Client: How can an antibody grip a surface where a few hydrophobic side chains lie among acids and bases? Covering the greasy part risks stripping water from charges that then need partners. My target is the bacillithiol system redox-active protein YtxJ from Ignavibacteriota.

Target sequence: MQENQINIAPIQNLQEESFRQLLVEPIVVLYKHSPSCGVSLFAQSEILQFALKHTEIPVYQVDVLRQRPLSTLIATETGIPHKSPQVILLREGKPLWNTSHFKIRATTLADVIAKV

Starting Fv: VH: QVQLTESGPGLVAPSQSLSITCTVSGFSLSETAVHWVRQPPGKGLEWLVVIIRSGYGLYNSALKSRLSISKDNSKSQVFLKMNSLQTDDTAMYYCARLPPEYYWGQGTTLTVSS VL: DIELTQSPATLSVTPGDSVSLSCRASQSINNRLHWYQQKSHESPRLLIKYARTLESGIPSRFSGSGSGTDFTLSINSVETEDFGMYFCQQSKIIPFTFGGGTKLEIK

Predicted complex (target, then binder):
């Protein structure tokens, strides 16, 4: 598959078949992105800024328009109601924190991670 | 305070099925994943499966056709089933939490012998 | 599956010697490598998590190093209680495989 290449990019695209494996990870950041939303451009810039500074933290992106089943699965498995844009911090699949829209800030996410 | 305790049948004939229970205390199964690992006598460790919070199982693909995992959160129990047992399934079976929150049970021995 | 190759298979040493145990992964596992000690008839005991982090209660003579594919467990001045089996385990990709082990034994 063309997706077998290892990327050093700070944000990885999440595929549905890989999602449940992330639920055993000690810490992961999930970012739900909507390409048709201006608020998502702001949020994506903030997520990228965080990911560049915290290369040890896995950061995954979901395109909520193209990957609706995965977006639904995330909401079902985490119990966090869907929003877009949205960031969710998981510890072994347990949602520790989430926020959405203009509240998505690299500094807030860094502060939350430091408490973990 | 955190404990995991395995219990199983001890001795089983080939071609039969294994059912092992992991009983946990000091933490909630609704919040935590539990893994199973086995060790044949005098040999290394083999990871089998994890059950995550939601009850979904993620299996070692080499054994997936013979394994199933489930749990009862209210009883604090995880259940491992393995079908079509052969003598090389003889091992110590452990349930565990893996890093960062490490805890292992004492293990329970399964002997598969005719 | 990610294969972990441990070497040597056996290390015979005298108490007071310093030793290094190797674990090599078949592909990069970043820092998702853990070291365990196992004595006869006991469950494994975690020594090092995430390649380098000493577990609480483990003596400081144990240390871990490496990332990616090559990892080392070091024991500075082996004590009589350190003899036994040592296993590495990766936790990046399911199945979370273990190495074949290194037996540390008295010379």
């Amino acid at each position: 598959m063309q997706e077998n290449q290892i990327n050093i990019a700070p944000i990885q695209n999440l595929q549905e078949e890989s999602f449940r494996q992330l639920l055993v990870e000690p810490i992961v950041v999930l970012y739900k992105h909507s390409p048709s939303c201006g608020v998502s451009l702001f949020a994506q810039s903030e997520i990228l800024q965080f990911a560049l500074k915290h290369t040890e933290i896995p950061v995954y992106q979901v395109d909520v328009l193209r990957q609706r089943p995965l977006s639904t699965l995330i909401a079902t498995e985490t119990g966090i109601p869907h929003k877009s844009p949205q960031v969710i911090l998981l510890r072994e699949g347990k949602p520790l924190w989430n926020t959405s829209h203009f509240k998505i800030r690299a500094t807030t996410l860094a502060d939350v991670i430091a408490k973990v | 305070q955190v404990q995991l305790t395995e219990s199983g049948p001890g001795l089983v004939a080939p071609s039969q099925s294994l059912s092992i229970t992991c009983t946990v205390s000091g933490f909630s199964l609704s919040e935590t994943a539990v893994h199973w690992v086995r060790q044949p006598p005098g040999k290394g460790l083999e990871w089998l499966v994890v059950i995550i919070r939601s009850g979904y199982g993620l299996y070692n693909s080499a054994l997936k056709s013979r394994l199933s995992i489930s749990k009862d959160n209210s009883k604090s129990q995880v259940f491992l089933k393995m079908n079509s047992l052969q003598t090389d399934d003889t091992a110590m079976y452990y349930c565990a939490r893996l890093p960062p929150e490490y805890y292992w049970g004492q293990g329970t021995t399964l002997t598969v012998s005719s | 599956d990610i294969e972990l190759t441990q070497s040597p298979a056996t290390l015979s040493v005298t108490p007071g010697d310093s030793v290094s145990l190797s674990c090599r992964a078949s592909q990069s596992i970043n820092n998702r490598l853990h070291w365990y000690q196992q004595k006869s008839h006991e469950s494994p005991r975690l020594l090092i998590k995430y390649a380098r982090t000493l577990e609480s209660g483990i003596p400081s003579r144990f240390s871990g190093s490496g990332s990616g594919t090559d990892f080392t467990l070091s024991i500075n001045s082996v004590e009589t209680e350190d003899f036994g089996m040592y296993f590495c385990q990766q936790s990046k990709i399911i199945p979370f495989t273990f190495g074949g082990g290194t037996k540390l034994e008295i010379k």

Consultant: The structures and the direction of every binding change are computed predictions, unconfirmed by measurement. Numbering runs sequentially along each chain, and residues without a VH or VL label are the target's.

At the start, VH V50, VH I52 and VL F96 cover the helical residues L23 and V24, while VH Y56 and VH L58 lie against R20. Salt bridges join VH E31 to K94 on a strand and VL R32 to E25 in a loop. This design is our template until a mutant outperforms it.

Client: What does I94E do in VL CDR3?

Consultant: It underperforms badly in silico. The isoleucine rests against Q21, whereas the mutant cannot be placed reliably on the target. A charge is probably costly where a nonpolar side chain meets the helix.

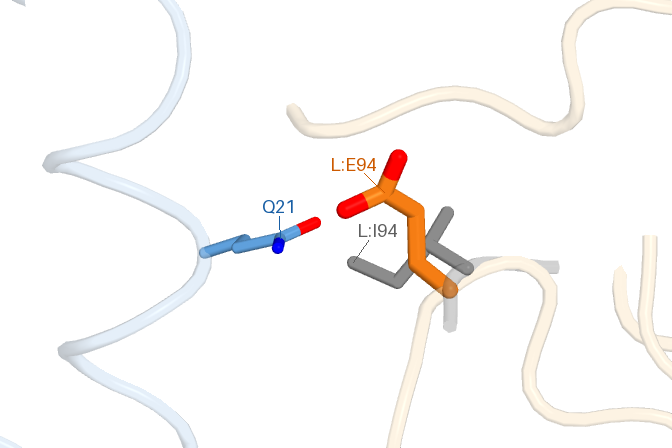
VL I94E beside Q21, with the old side chain gray, the new one orange and target residues blue. These views use one predicted model apiece and draw its polar contacts as dashes; the discussion ignores those that don't recur across predictions.

Client: And S54K in VH CDR2?

Consultant: This mutant outperforms the template in silico and replaces it. Serine hydrogen-bonds to E77; lysine forms a salt bridge with that acid and a hydrogen bond to its backbone. VH Y56 also gains a hydrogen bond to E77, and the VH A33 backbone gains one to E92. Charge pairing plausibly helps, though so may those other bonds.

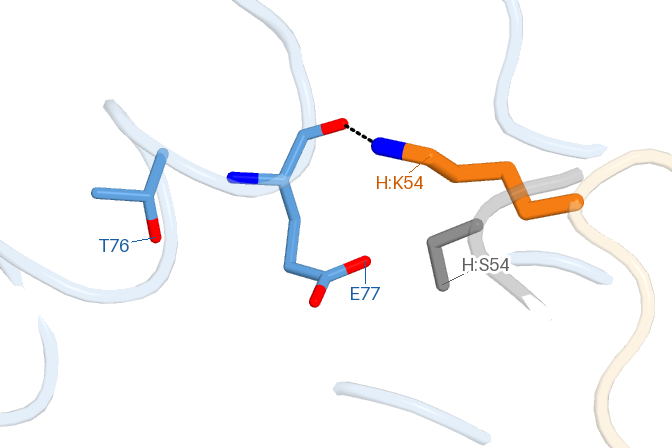
VH S54K with target T76 and E77.

Client: What about VH I52F/Y56G, in the same loop?

Consultant: In silico, the pair underperforms by a wide margin. In the template, VH I52 touches L23, and VH Y56 reaches both R20 and E77. The mutant has no dependable binding arrangement. Added bulk or the lost tyrosine could be responsible, and this pair cannot distinguish them.

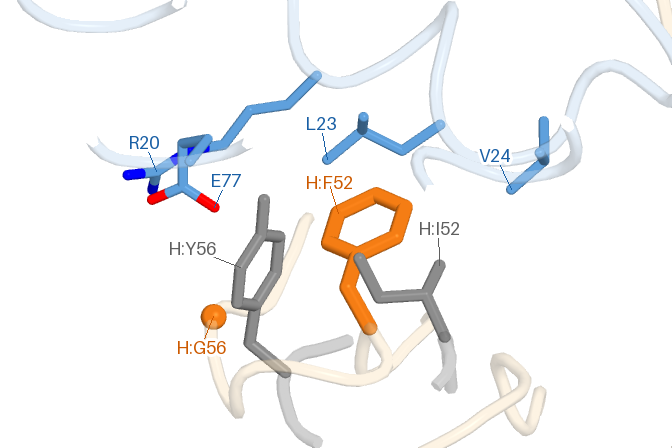
VH I52F/Y56G with target R20, L23, V24 and E77.

Client: Then VH I52F alone?

Consultant: It too underperforms heavily in silico, again without a trustworthy complex. Phenylalanine is thus damaging even with the tyrosine present. The space beside L23 seems to suit a branched aliphatic side chain better than a broad, rigid ring.

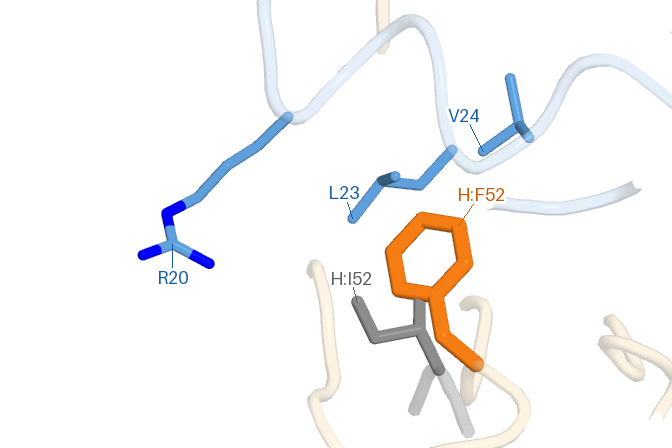
VH I52F with target R20, L23 and V24.

Client: How does VH E31D/K54S/P100S with VL F96Y fare, spanning all the VH CDRs and VL CDR3?

Consultant: It outperforms in silico, and all four substitutions carry forward. The shorter VH D31 keeps the K94 salt bridge and also nestles against that lysine. VH S100 retains proline's contact with P26 and adds a hydrogen bond to E92, which now pairs with VH R97 too.

There are losses. Restoring VH S54 gives up the E77 salt bridge, VL Y96 only grazes V24, and hydrogen bonds to E77 and Q21 disappear. Better engagement of E92 and K94 may outweigh these, but no single substitution can take the credit.

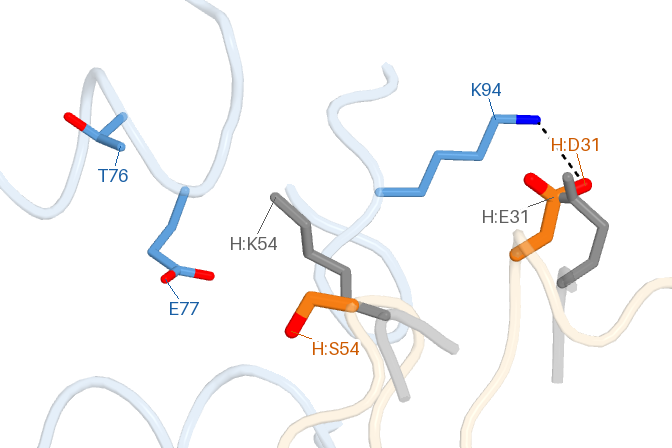
VH E31D/K54S with target T76, E77 and K94.

Client: What happens with D31S in VH CDR1?

Consultant: The mutant underperforms in silico. Serine makes no lasting target contact, so K94 loses its acidic partner, and the bridge from VH R97 to E92 goes too. A hydroxyl apparently cannot stand in for the negative charge.

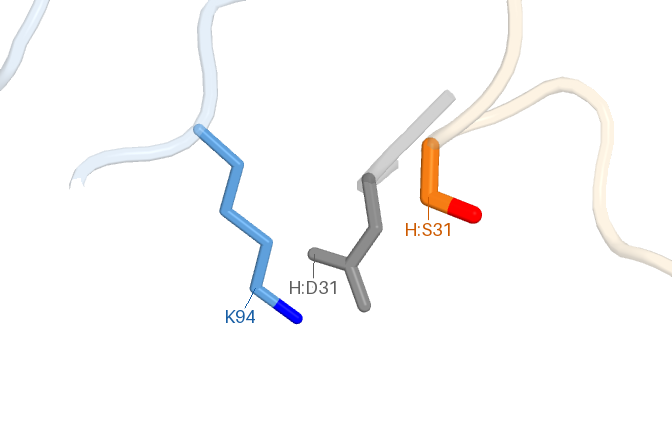
VH D31S with target K94.

Client: Take VH R53Y/S54I/P99K with VL Y96M, changing VH CDR2 and both CDR3 loops.

Consultant: That combination underperforms severely in silico. The template sets VH R53 against G93 and K94 and VH P99 against P26, while the other two positions make only glancing contact. With no credible placement for the mutant, the contacts cannot identify the culprit.

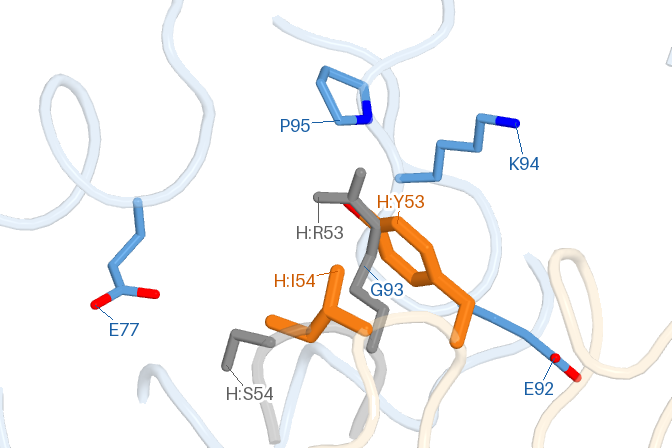
VH R53Y/S54I with target E77, E92, G93, K94 and P95.

Client: And VH R97T with VL S91M, one in each CDR3?

Consultant: Together they underperform in silico. Threonine abandons the E92 salt bridge, and methionine only brushes V24 and E25, little more than serine does. VH D31 also sits less snugly on K94, although the VL K92 backbone regains a hydrogen bond to Q21. The looser hold around E92 and K94 may explain it, but neither substitution is isolated.

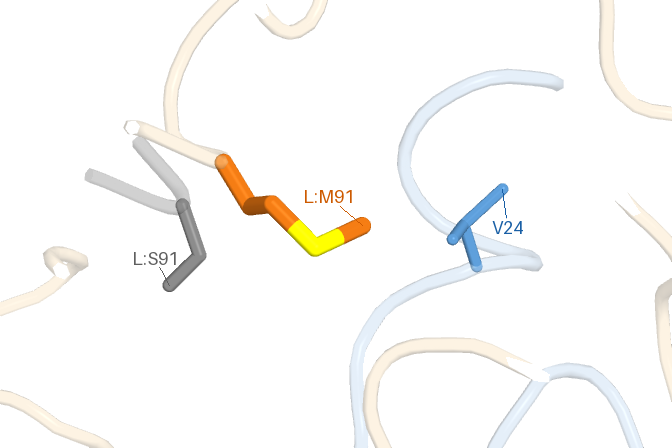
VL S91M with target V24.

Client: What of VH D31Y/V50N/L58K, in CDR1 and CDR2, plus VL S91G?

Consultant: It greatly underperforms in silico, and its position on the target is uncertain. It removes the acid facing K94, puts a polar amide where valine covers V24, and introduces a positive charge where leucine meets R20 and Q21. Any of these could hurt, as could a more flexible loop near E25 from the glycine.

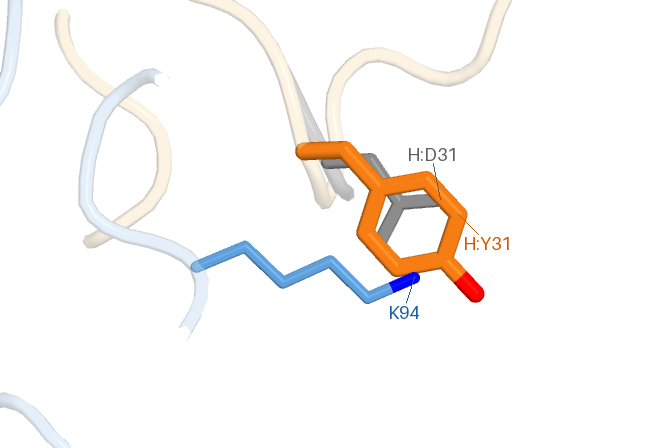
VH D31Y laid onto the template's pose, with target K94.

Client: How about VH D31P by itself?

Consultant: Proline underperforms by a large margin in silico. It merely skims E92 and K94, so the K94 salt bridge is gone, and E92 loses its links to VH R97 and the VH A33 backbone. Serine spares that backbone bond, which suggests that proline distorts the loop as well as removing the charge.

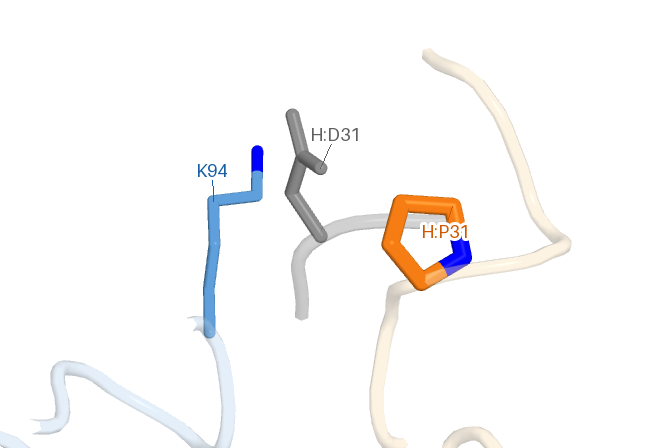
VH D31P with target K94.

Client: And VH R53Q, in CDR2?

Consultant: In silico it underperforms sharply. Glutamine trades arginine's packing along G93 and K94 for hydrogen bonds to the backbones of L23 and E92, while the VH A33 bond to E92 is lost. New hydrogen bonds need not be a net gain, since they replace bonds to water, and here they seem not to repay the losses.

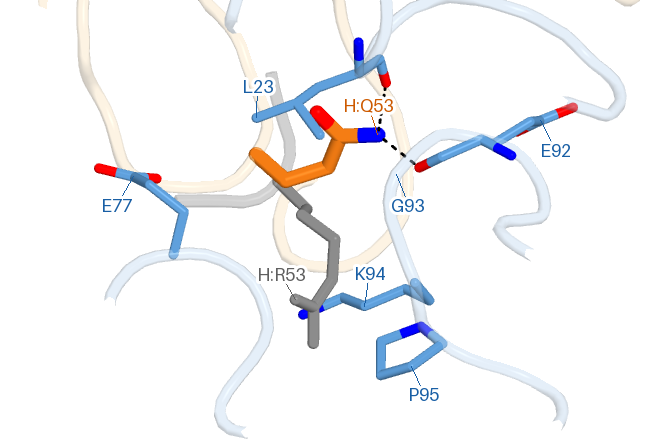
VH R53Q with target L23, E77, E92, G93, K94 and P95.

Client: What does VH T32L/R53K/Y56W/P99I do across the three VH loops?

Consultant: It underperforms drastically in silico. VH L32 stays marginal at E92, VH W56 keeps the R20 contact, and VH I99 extends beyond P26 to V24 and E92. However, VH K53 hardly reaches the stretch that arginine covers, VH D31 lets go of K94, and VH A33 loses its bond to E92. Positive charge alone may be insufficient at VH 53, though the accompanying substitutions leave that open.

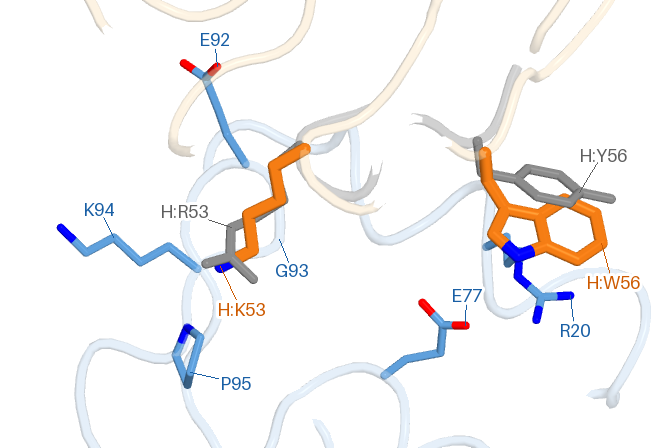
VH R53K/Y56W with target R20, E77, E92, G93, K94 and P95.

Client: What about VH S54N/R97H, in CDR2 and CDR3?

Consultant: It roughly ties in silico, so the template stays. Asparagine hydrogen-bonds to E77, which serine scarcely touches, while histidine gives up the E92 salt bridge. The effects may cancel, or both may be small.

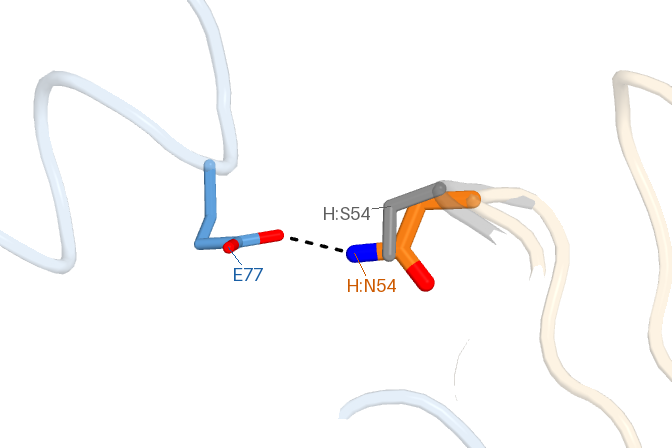
VH S54N with target E77.

Client: And T32Y/A33V in VH CDR1?

Consultant: This pair outperforms in silico and becomes the template. Where threonine only grazes E92, tyrosine lies against both R91 and E92. Valine keeps alanine's backbone bond to E92 and adds packing against V24 and E92. A closer fit probably explains the gain, though the credit cannot be divided. The VH R97 salt bridge disappears, so it seems dispensable here.

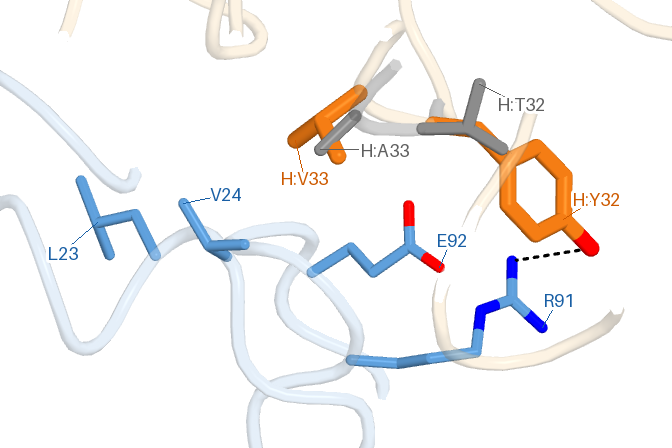
VH T32Y/A33V with target L23, V24, R91 and E92.

Client: How does nearby VH H35R fare?

Consultant: It underperforms substantially in silico. Histidine has only a light contact with V24, and arginine brushes V24 and E92 without forming a salt bridge. VH Y32 comes off R91, while VL I94 and VL Y96 gain packing on Q21 and V24, respectively. The contacts do not explain so large a drop; a poorly paired charge is one possibility.

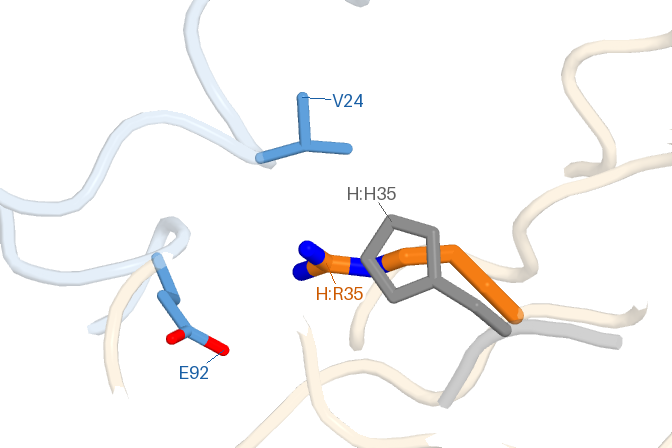
VH H35R with target V24 and E92.

Client: Which design is best overall?

Consultant: The one carrying VH E31D/T32Y/A33V/P100S and VL F96Y. It far outperforms the starting Fv in silico, and its interface is predicted with confidence.

Final Fv: VH: QVQLTESGPGLVAPSQSLSITCTVSGFSLSDYVVHWVRQPPGKGLEWLVVIIRSGYGLYNSALKSRLSISKDNSKSQVFLKMNSLQTDDTAMYYCARLPSEYYWGQGTTLTVSS VL: DIELTQSPATLSVTPGDSVSLSCRASQSINNRLHWYQQKSHESPRLLIKYARTLESGIPSRFSGSGSGTDFTLSINSVETEDFGMYFCQQSKIIPYTFGGGTKLEIK

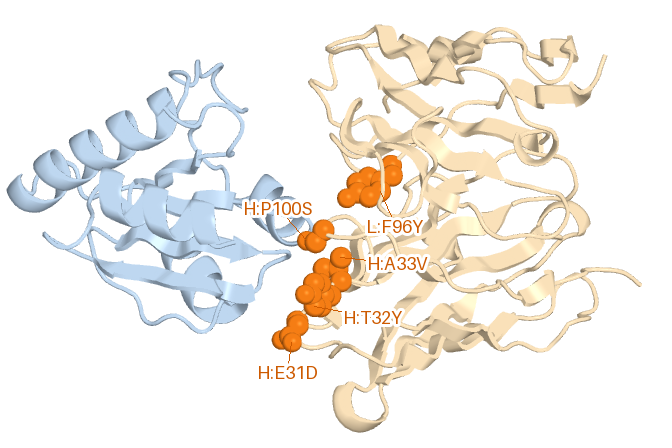
The final complex, with the target pale blue, the binder pale orange and side chains that differ from the start as orange spheres.

Client: So what does this target want from a binder?

Consultant: Along R91 to K94, the predictions favor an acid at VH 31 facing K94 and arginine at VH 53 lying over G93 and K94. They favor surrounding E92 with hydrogen bonds from VH S100 and the VH 33 backbone, with close packing from VH Y32 and VH V33, although those residues are supported only in combinations.

Over R20 to V24, the favored design keeps aliphatic side chains at VH 50, VH 52, VH 58 and VL 94, with VH Y56 against R20. Alongside, VH P99 covers P26 and VL R32 pairs with E25. VH 54 appears to accept several polar partners for E77.

The predictions argue against phenylalanine at VH 52, an acid at VL 94, arginine at VH 35, glutamine at VH 53, and losing the acid at VH 31, especially to proline. Mutants modelled as losing the VH 33 backbone bond to E92 consistently fare much worse, so the predictions favor adding packing around that bond while keeping it intact.